# Fitting a nanobody to an IclR family regulator

How can a binder cover exposed aromatic and aliphatic side chains while also satisfying the charges scattered among them? That is the problem posed by this largely helical site on an IclR family transcriptional regulator from Enterobacterales.

Target sequence: MTNNKIVYKAPALSRGLQVIDFLAQNGKPKSMSELVSELHLSFNQLYRIIACLKNEGYLYQDENRHYFLTDKIVFKHRSLFIEKFSASEICKKLMKEFTWQTNQSCHLAGLRDDNFWVFCHAHPDFSLSISAREGSILNTVKSSSALLFLALANDYDAWKLMRSYRLTPELRLLLIEQINTIREKGYSEIQHDRIIGLTSLSFPVTAVTGYALATITCPYFDHIPGDYSELKERLRRLGQDLSQRLNS

Starting nanobody: QVQLVESGGGLVQAGGSLRLSCAASGRTDDLFAMGWFRQAPGKEREIVGAIEWVLGRTYYADSVRGRVTISRDYAQNTVYLQMNSLKPEDTAVYYCAAIKARYGANPLNEEDYDYWGQGTQVTVSS

The predicted pose of the binder on its target:
């Protein structure tokens, strides 16, 4: 029995989505021959589809000529995903627990469009605190969290954020040196240039790929009693816990 | 459009040094990375190394590691390849190339390079 529905067919699009879905499900780089075998497409069809996806930035080709998805697809949903996560009860609970344990504030920040935004923060019950406000756009030249993102995010997101700064050549070289140092350490630790005793400490919140999606930052104020070494370990663990929940 | 012009090639004795330059012009704001490739007679073209245009990371092939340095002059949009301890095996046509920024750009993958210079000959005599 035939339907009178109009059926729109776009075979090349359907096959491109099939490649994307297959790579997303498998999580491993695949060679052209593996993709031909697994997807039951002709080599010529697949070659043109792969070339298009790669040129449009959806596929990464590694040194062994294997293909894998880039973060481009995830990126369009990442800022919304991080924003939804930042409003979740589990995110608020984990961040609030940090503030209770340390009497220090923390905030979650990430890339939205071409700006680095504070999505949410948590305050201790302690009578004195320093924190960044939700919806703030961070000064990335001096921002611990933005520098960490530049160091640990995927290369295209880092490129986009860095380009937005319009730096002089001299300042760019200095910033690149800072980024390289942070990349080696895996976290950022920046003393404030005007407020004595204020240190911004940041750890990544990562995707399953290992790239930073967001940052968790404590503007540590040493006039509040506490052990900085213990606080650093607690913030590192918070970053790990947030990463685990974001990816679950 | 980006245009790439190599210079600095020539004849050098084994053990010597040579510095190649690549001047980039046009729409360089969109570049992710620039790289150096070489092609010896009868061989496939191979990467020598690369530098990220904005982020400044450098990459080197194992065959030249420790003997070459890539650097950039940000004011002049020029990338340099400094080659030391040159060997006759380093004789090749050297090409400058650049990658337009996109997700998945890989500075080590020749097929990702969008713009190419015409090449400059380096000859290392024994």

All structures and binding effects here are predicted, not measured. Numbering runs sequentially along each chain, not by an antibody scheme. Each step is compared with the working design, the best so far.

## L to I at position 31, Y to D at 103, G to S at 104

Problem: What do one CDR1 and two CDR3 mutations do together?

Solution: Computed binding goes down sharply. Originally, binder L31 makes a backbone hydrogen bond with target W159, and binder G104 grazes target Y60 and T70. Binder Y103 rests against target T70, D71, K72, F75 and Y156 and hydrogen-bonds to D157. The variant cannot be placed reliably, and this step cannot separate the mutations' effects.

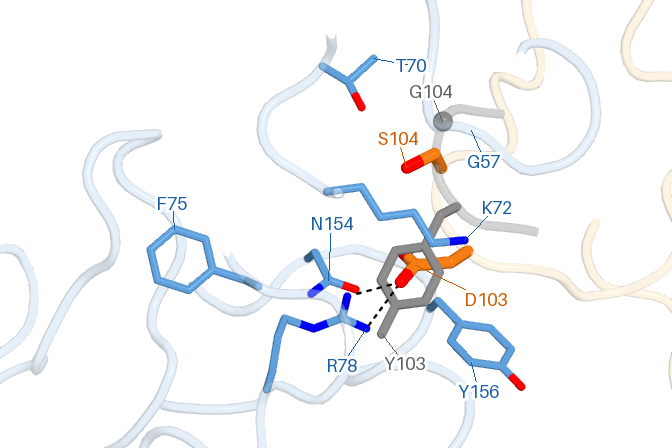
Y to D at position 103 and G to S at 104, old side chains gray and new orange, with target residues including T70, K72 and Y156 in blue. In every panel, a dashed line is a polar contact in that particular model; only those that persist from model to model count as bonds in the text.

## D to N at position 29, G to T at 56, A to L at 101

Problem: What follows from one mutation in each CDR?

Solution: The variant comes out far behind in the prediction, with no dependable pose. In the working design, binder D29 forms a salt bridge with target R163, binder G56 skims target I176, and binder A101 nestles against target Y156 and W159. Either lost charge or added bulk could matter.

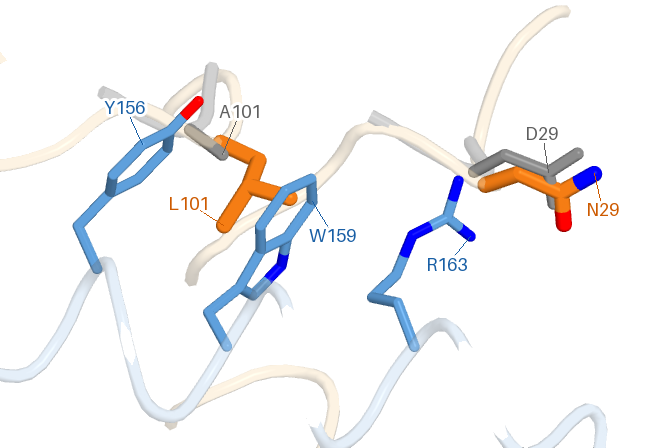
A to L at position 101 and D to N at 29, laid onto the earlier pose beside target Y156, W159 and R163.

## A to L at position 101

Problem: How does this leucine fare alone?

Solution: By the model, the nanobody is much less likely to bind, and its placement is uncertain. Alanine's methyl group sits against the rings of target Y156 and W159, which probably leave too little room for leucine.

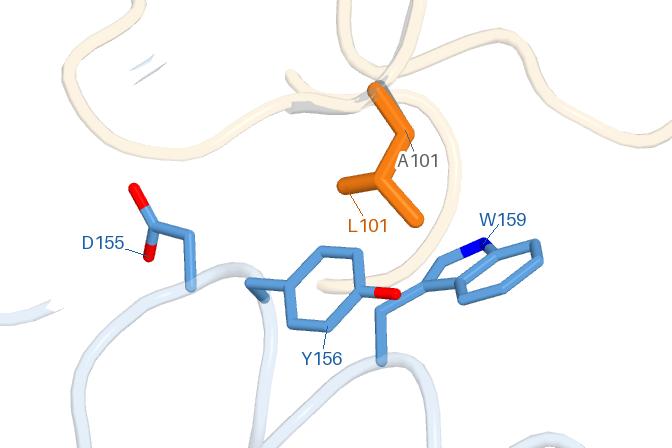
A to L at position 101, with target D155, Y156 and W159.

## R to Q at position 102

Problem: What if this CDR3 arginine becomes neutral glutamine?

Solution: Computed binding falls steeply. The arginine only brushes target K54, N55 and Y156, and the variant has no reliable pose, so the contacts do not explain the loss.

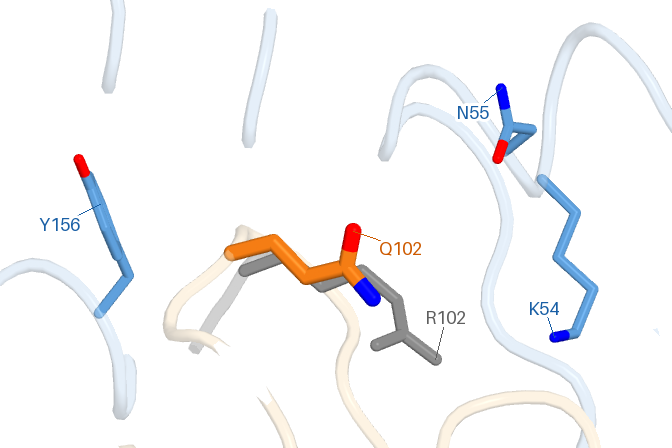
R to Q at position 102, with target K54, N55 and Y156.

## G to S at position 104

Problem: What does this serine do by itself?

Solution: It comes out behind in the prediction. The glycine lies lightly against target Y60 and T70, while the variant's position is unresolved. The loop may need glycine's small size or backbone freedom.

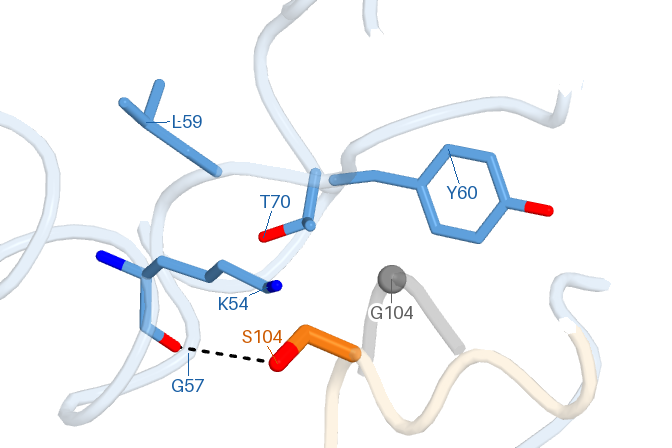
G to S at position 104, with target L59, Y60 and T70.

## F to Y at position 32

Problem: How does adding a hydroxyl to this CDR1 ring play out?

Solution: Binding becomes less likely, by the model, so the starting nanobody remains the working design. Phenylalanine contacts target D155 and W159; tyrosine hydrogen-bonds to D155 but loses W159. The polar gain may not repay the lost nonpolar contact.

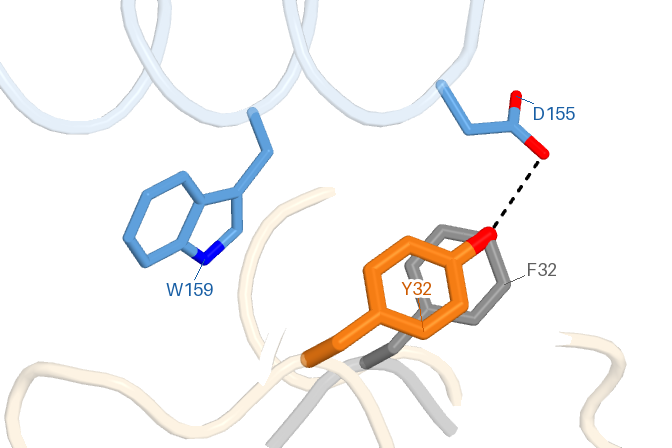
F to Y at position 32, with target D155 and W159.

## D to V at position 30, F to L at 32, V to E at 54

Problem: What happens when CDR1 loses an acid and a ring while CDR2 gains an acid?

Solution: Computed binding goes up, and all three mutations enter the working design. Binder E54 keeps valine's contacts with target W159, M162 and R163 and adds a salt bridge to R172. Binder L32 still meets target D155 and W159, and binder V30 grazes W159. Binder D29 loses its bridge to target R163, and binder E111 its hydrogen bond to target Q61. The new charge pair plausibly helps, but no mutation can be credited alone.

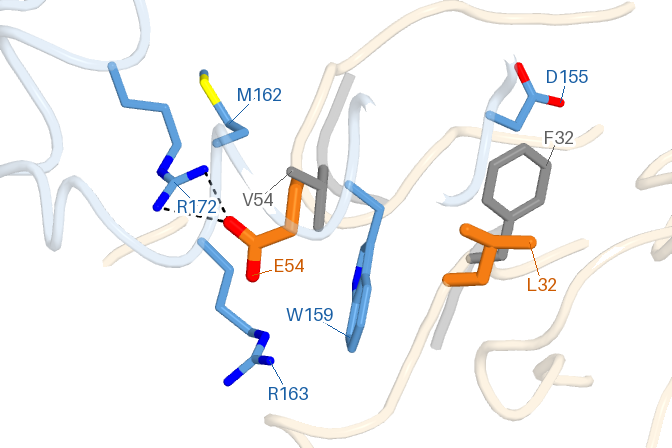
V to E at position 54 and F to L at 32, with target D155, W159, M162, R163 and R172.

## L to I at position 31

Problem: Does moving this side chain's branch matter?

Solution: The prediction is about level, and leucine stays. Both residues make the backbone hydrogen bond with target W159, which may explain the tolerance. Binder E54 gains a bridge to target R163, while binder Y74 loses touch with target L173 and I176.

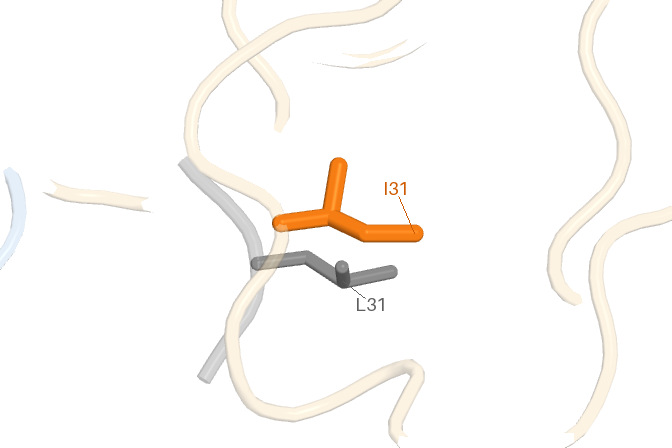
L to I at position 31, with no target residue near enough to draw.

## Y to R at position 103

Problem: How does a positive charge compare with this CDR3 ring?

Solution: Arginine comes out behind in the prediction. Tyrosine lies against target D71, K72, N154 and Y156. Arginine retains K72 and Y156 and forms salt bridges with D71 and D157, but approaches target R78. Repulsion and the cost of burying charge may outweigh those bridges.

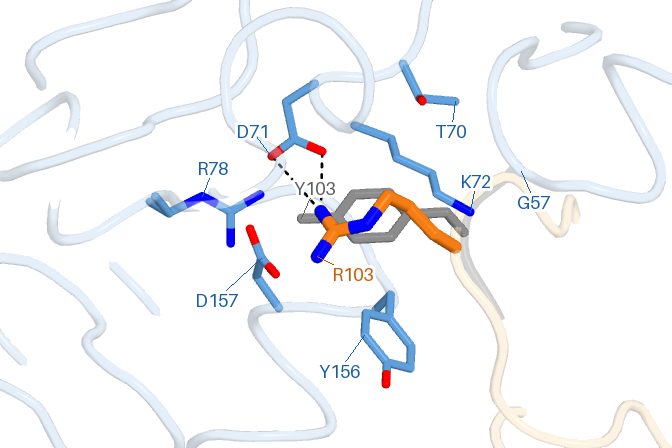
Y to R at position 103, with target D71, K72, R78, Y156 and D157.

## P to Y at position 107

Problem: What comes of replacing this CDR3 proline with tyrosine?

Solution: The model finds binding more likely, and the mutation joins the working design. Proline has no lasting target contact, whereas tyrosine leans on target D155 and hydrogen-bonds to it. Its reach and hydroxyl probably suit that carboxylate, though removing proline may also relax the loop.

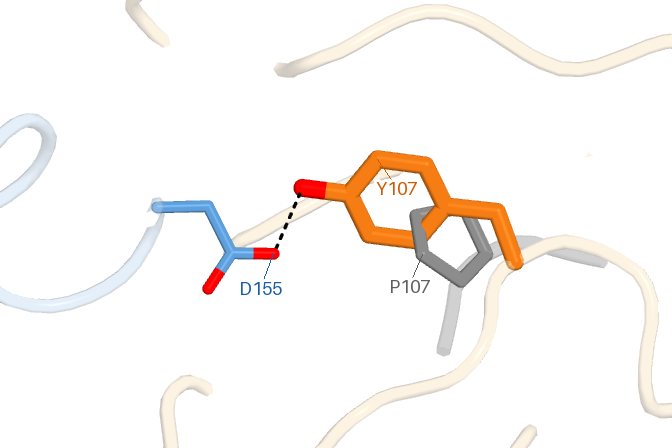
P to Y at position 107, with target D155.

## G to S at position 104, alongside binder Y107

Problem: How does serine fare in the altered loop?

Solution: Computed binding goes down a long way. Glycine now skirts target G57, L59, Y60 and T70, and serine again yields no trustworthy pose. Losses in both backgrounds suggest that this spot needs glycine.

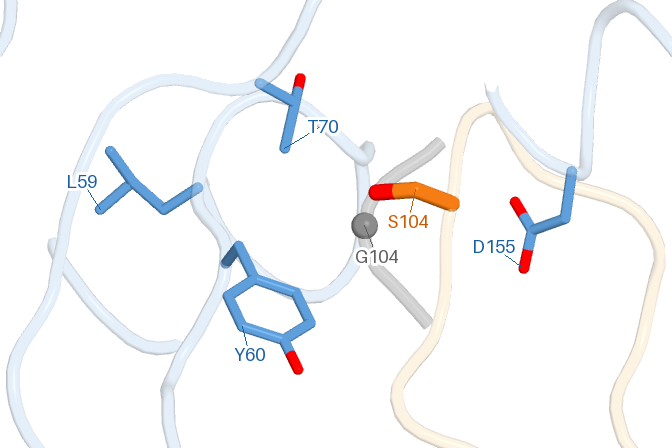
G to S at position 104, laid onto the earlier pose beside target L59, Y60, T70 and D155.

## E to D at position 54

Problem: What does shortening this CDR2 acid do?

Solution: Computed binding holds roughly steady, and glutamate stays. Aspartate gives up packing against target M162 but hydrogen-bonds to W159 and forms salt bridges with both R163 and R172. Either acid seems to suit these arginines.

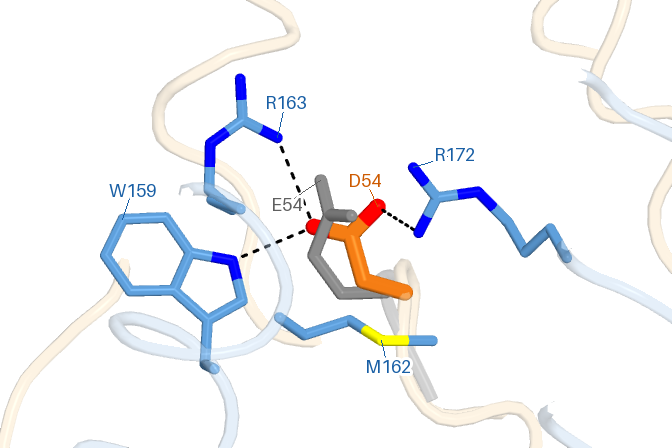
E to D at position 54, with target W159, M162, R163 and R172.

## Y to S at position 103

Problem: What if a hydroxyl remains here without the ring?

Solution: Binding is less likely, by the model. Tyrosine contacts target K72, N154 and Y156 and now hydrogen-bonds to R78 and D157. Serine keeps only Y156, and the pose shifts, perhaps because it is too short to fill the space.

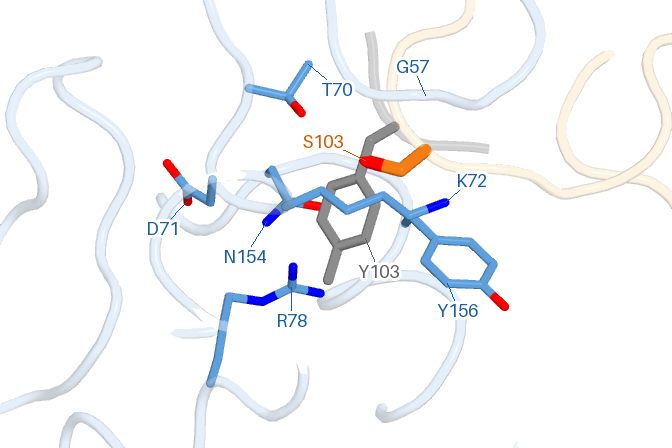
Y to S at position 103, with target K72, R78, N154 and Y156.

## L to I at position 55

Problem: How does this CDR2 position respond to leucine's isomer?

Solution: The two roughly tie in the prediction, and leucine is retained. Both sit against target A158 and M162, a nonpolar patch that appears to accept either shape.

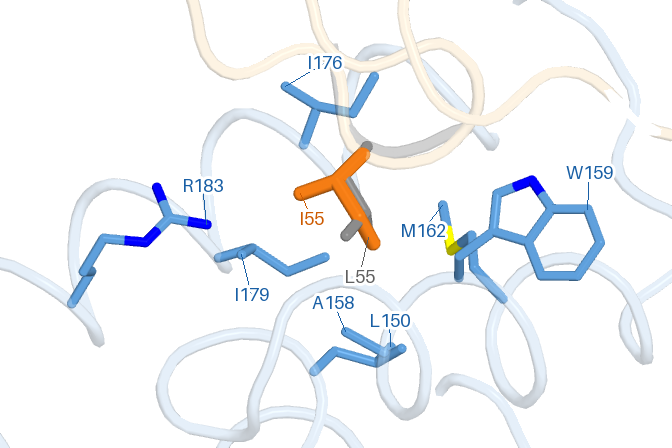
L to I at position 55, with target A158, M162 and their neighbours.

## Y to Q at position 103

Problem: How does a neutral amide compare with tyrosine?

Solution: Computed binding is about unchanged, and tyrosine stays. Glutamine contacts only target Y156, losing the hydrogen bonds to R78 and D157. Meanwhile, binder D29 regains its bridge to target R163, and binder A75 meets target P169. These gains, or greater length, may explain why glutamine fares better than serine.

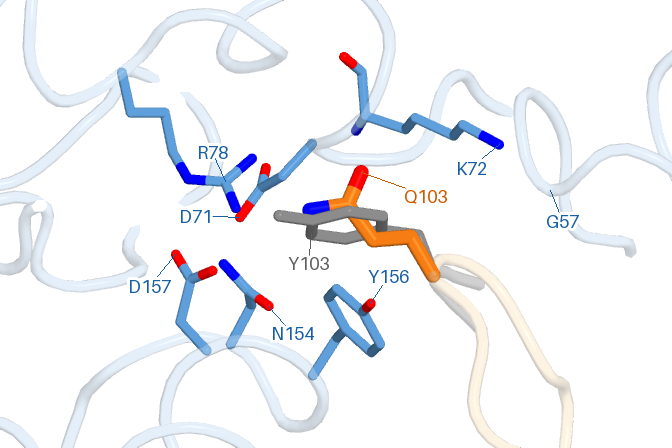
Y to Q at position 103, with target K72, R78, Y156 and D157.

## V to D at position 30, I to A at 99, E to G at 111

Problem: What if CDR1 regains its aspartate while two CDR3 side chains shrink?

Solution: The combination lands far behind in the prediction. Binder D30 contacts target W159 more fully than valine does. Binder position 99 has no steady target contact either way, and binder G111 loses glutamate's faint contacts with target K54 and Q61. Binder Y103 also loses its hydrogen bond to target D157. CDR3 may be less well supported, but the cause is not isolated.

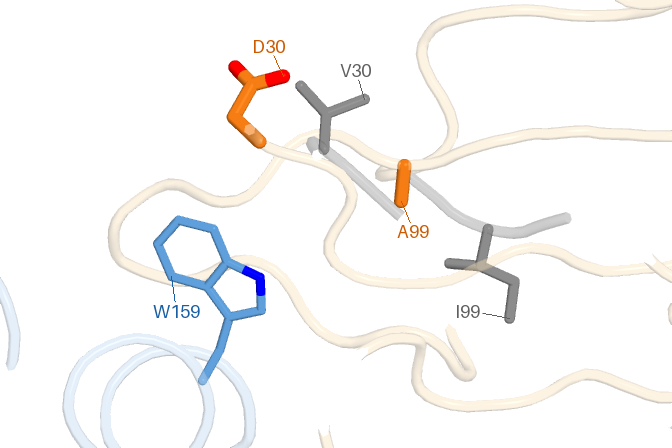
V to D at position 30 and I to A at 99, with target W159.

## What does this target want from a binder?

The best design carries D to V at position 30, F to L at 32, V to E at 54 and P to Y at 107. It comes out far ahead of the start in the prediction, with moderate confidence in its interface.

Final sequence: QVQLVESGGGLVQAGGSLRLSCAASGRTDVLLAMGWFRQAPGKEREIVGAIEWELGRTYYADSVRGRVTISRDYAQNTVYLQMNSLKPEDTAVYYCAAIKARYGANYLNEEDYDYWGQGTQVTVSS

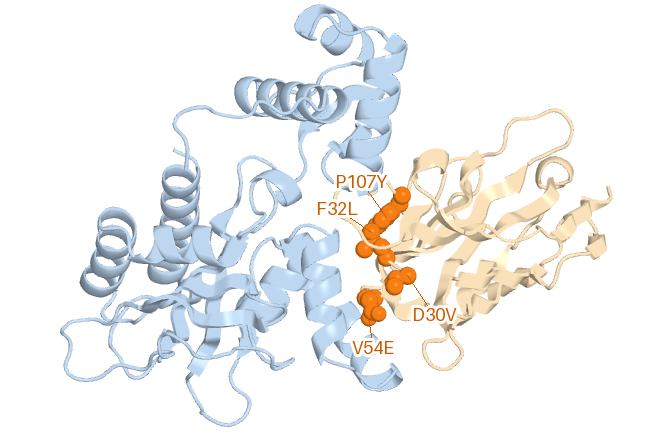
The final complex, target pale blue and binder pale orange, with side chains that differ from the start as orange spheres.

The predictions favor nonpolar cover over target Y156, A158, W159 and M162, supplied by binder L32, a small A101, and leucine or isoleucine at 55. They favor designs with an acid at binder position 54, facing target R172, and tyrosine at 107, reaching target D155. Binder position 103 does best with a sizeable neutral side chain, tyrosine or glutamine.

Untested but present in the modelled interface are binder Y74 against target P169, R172 and L173, binder N106 and N109 at target Q61, and binder D112 paired with target K54.

In the binder, the predictions argue against tyrosine at 32, leucine at 101, glutamine at 102, arginine or serine at 103, and serine in place of G104. An added hydrogen bond or salt bridge is not enough by itself to raise computed binding.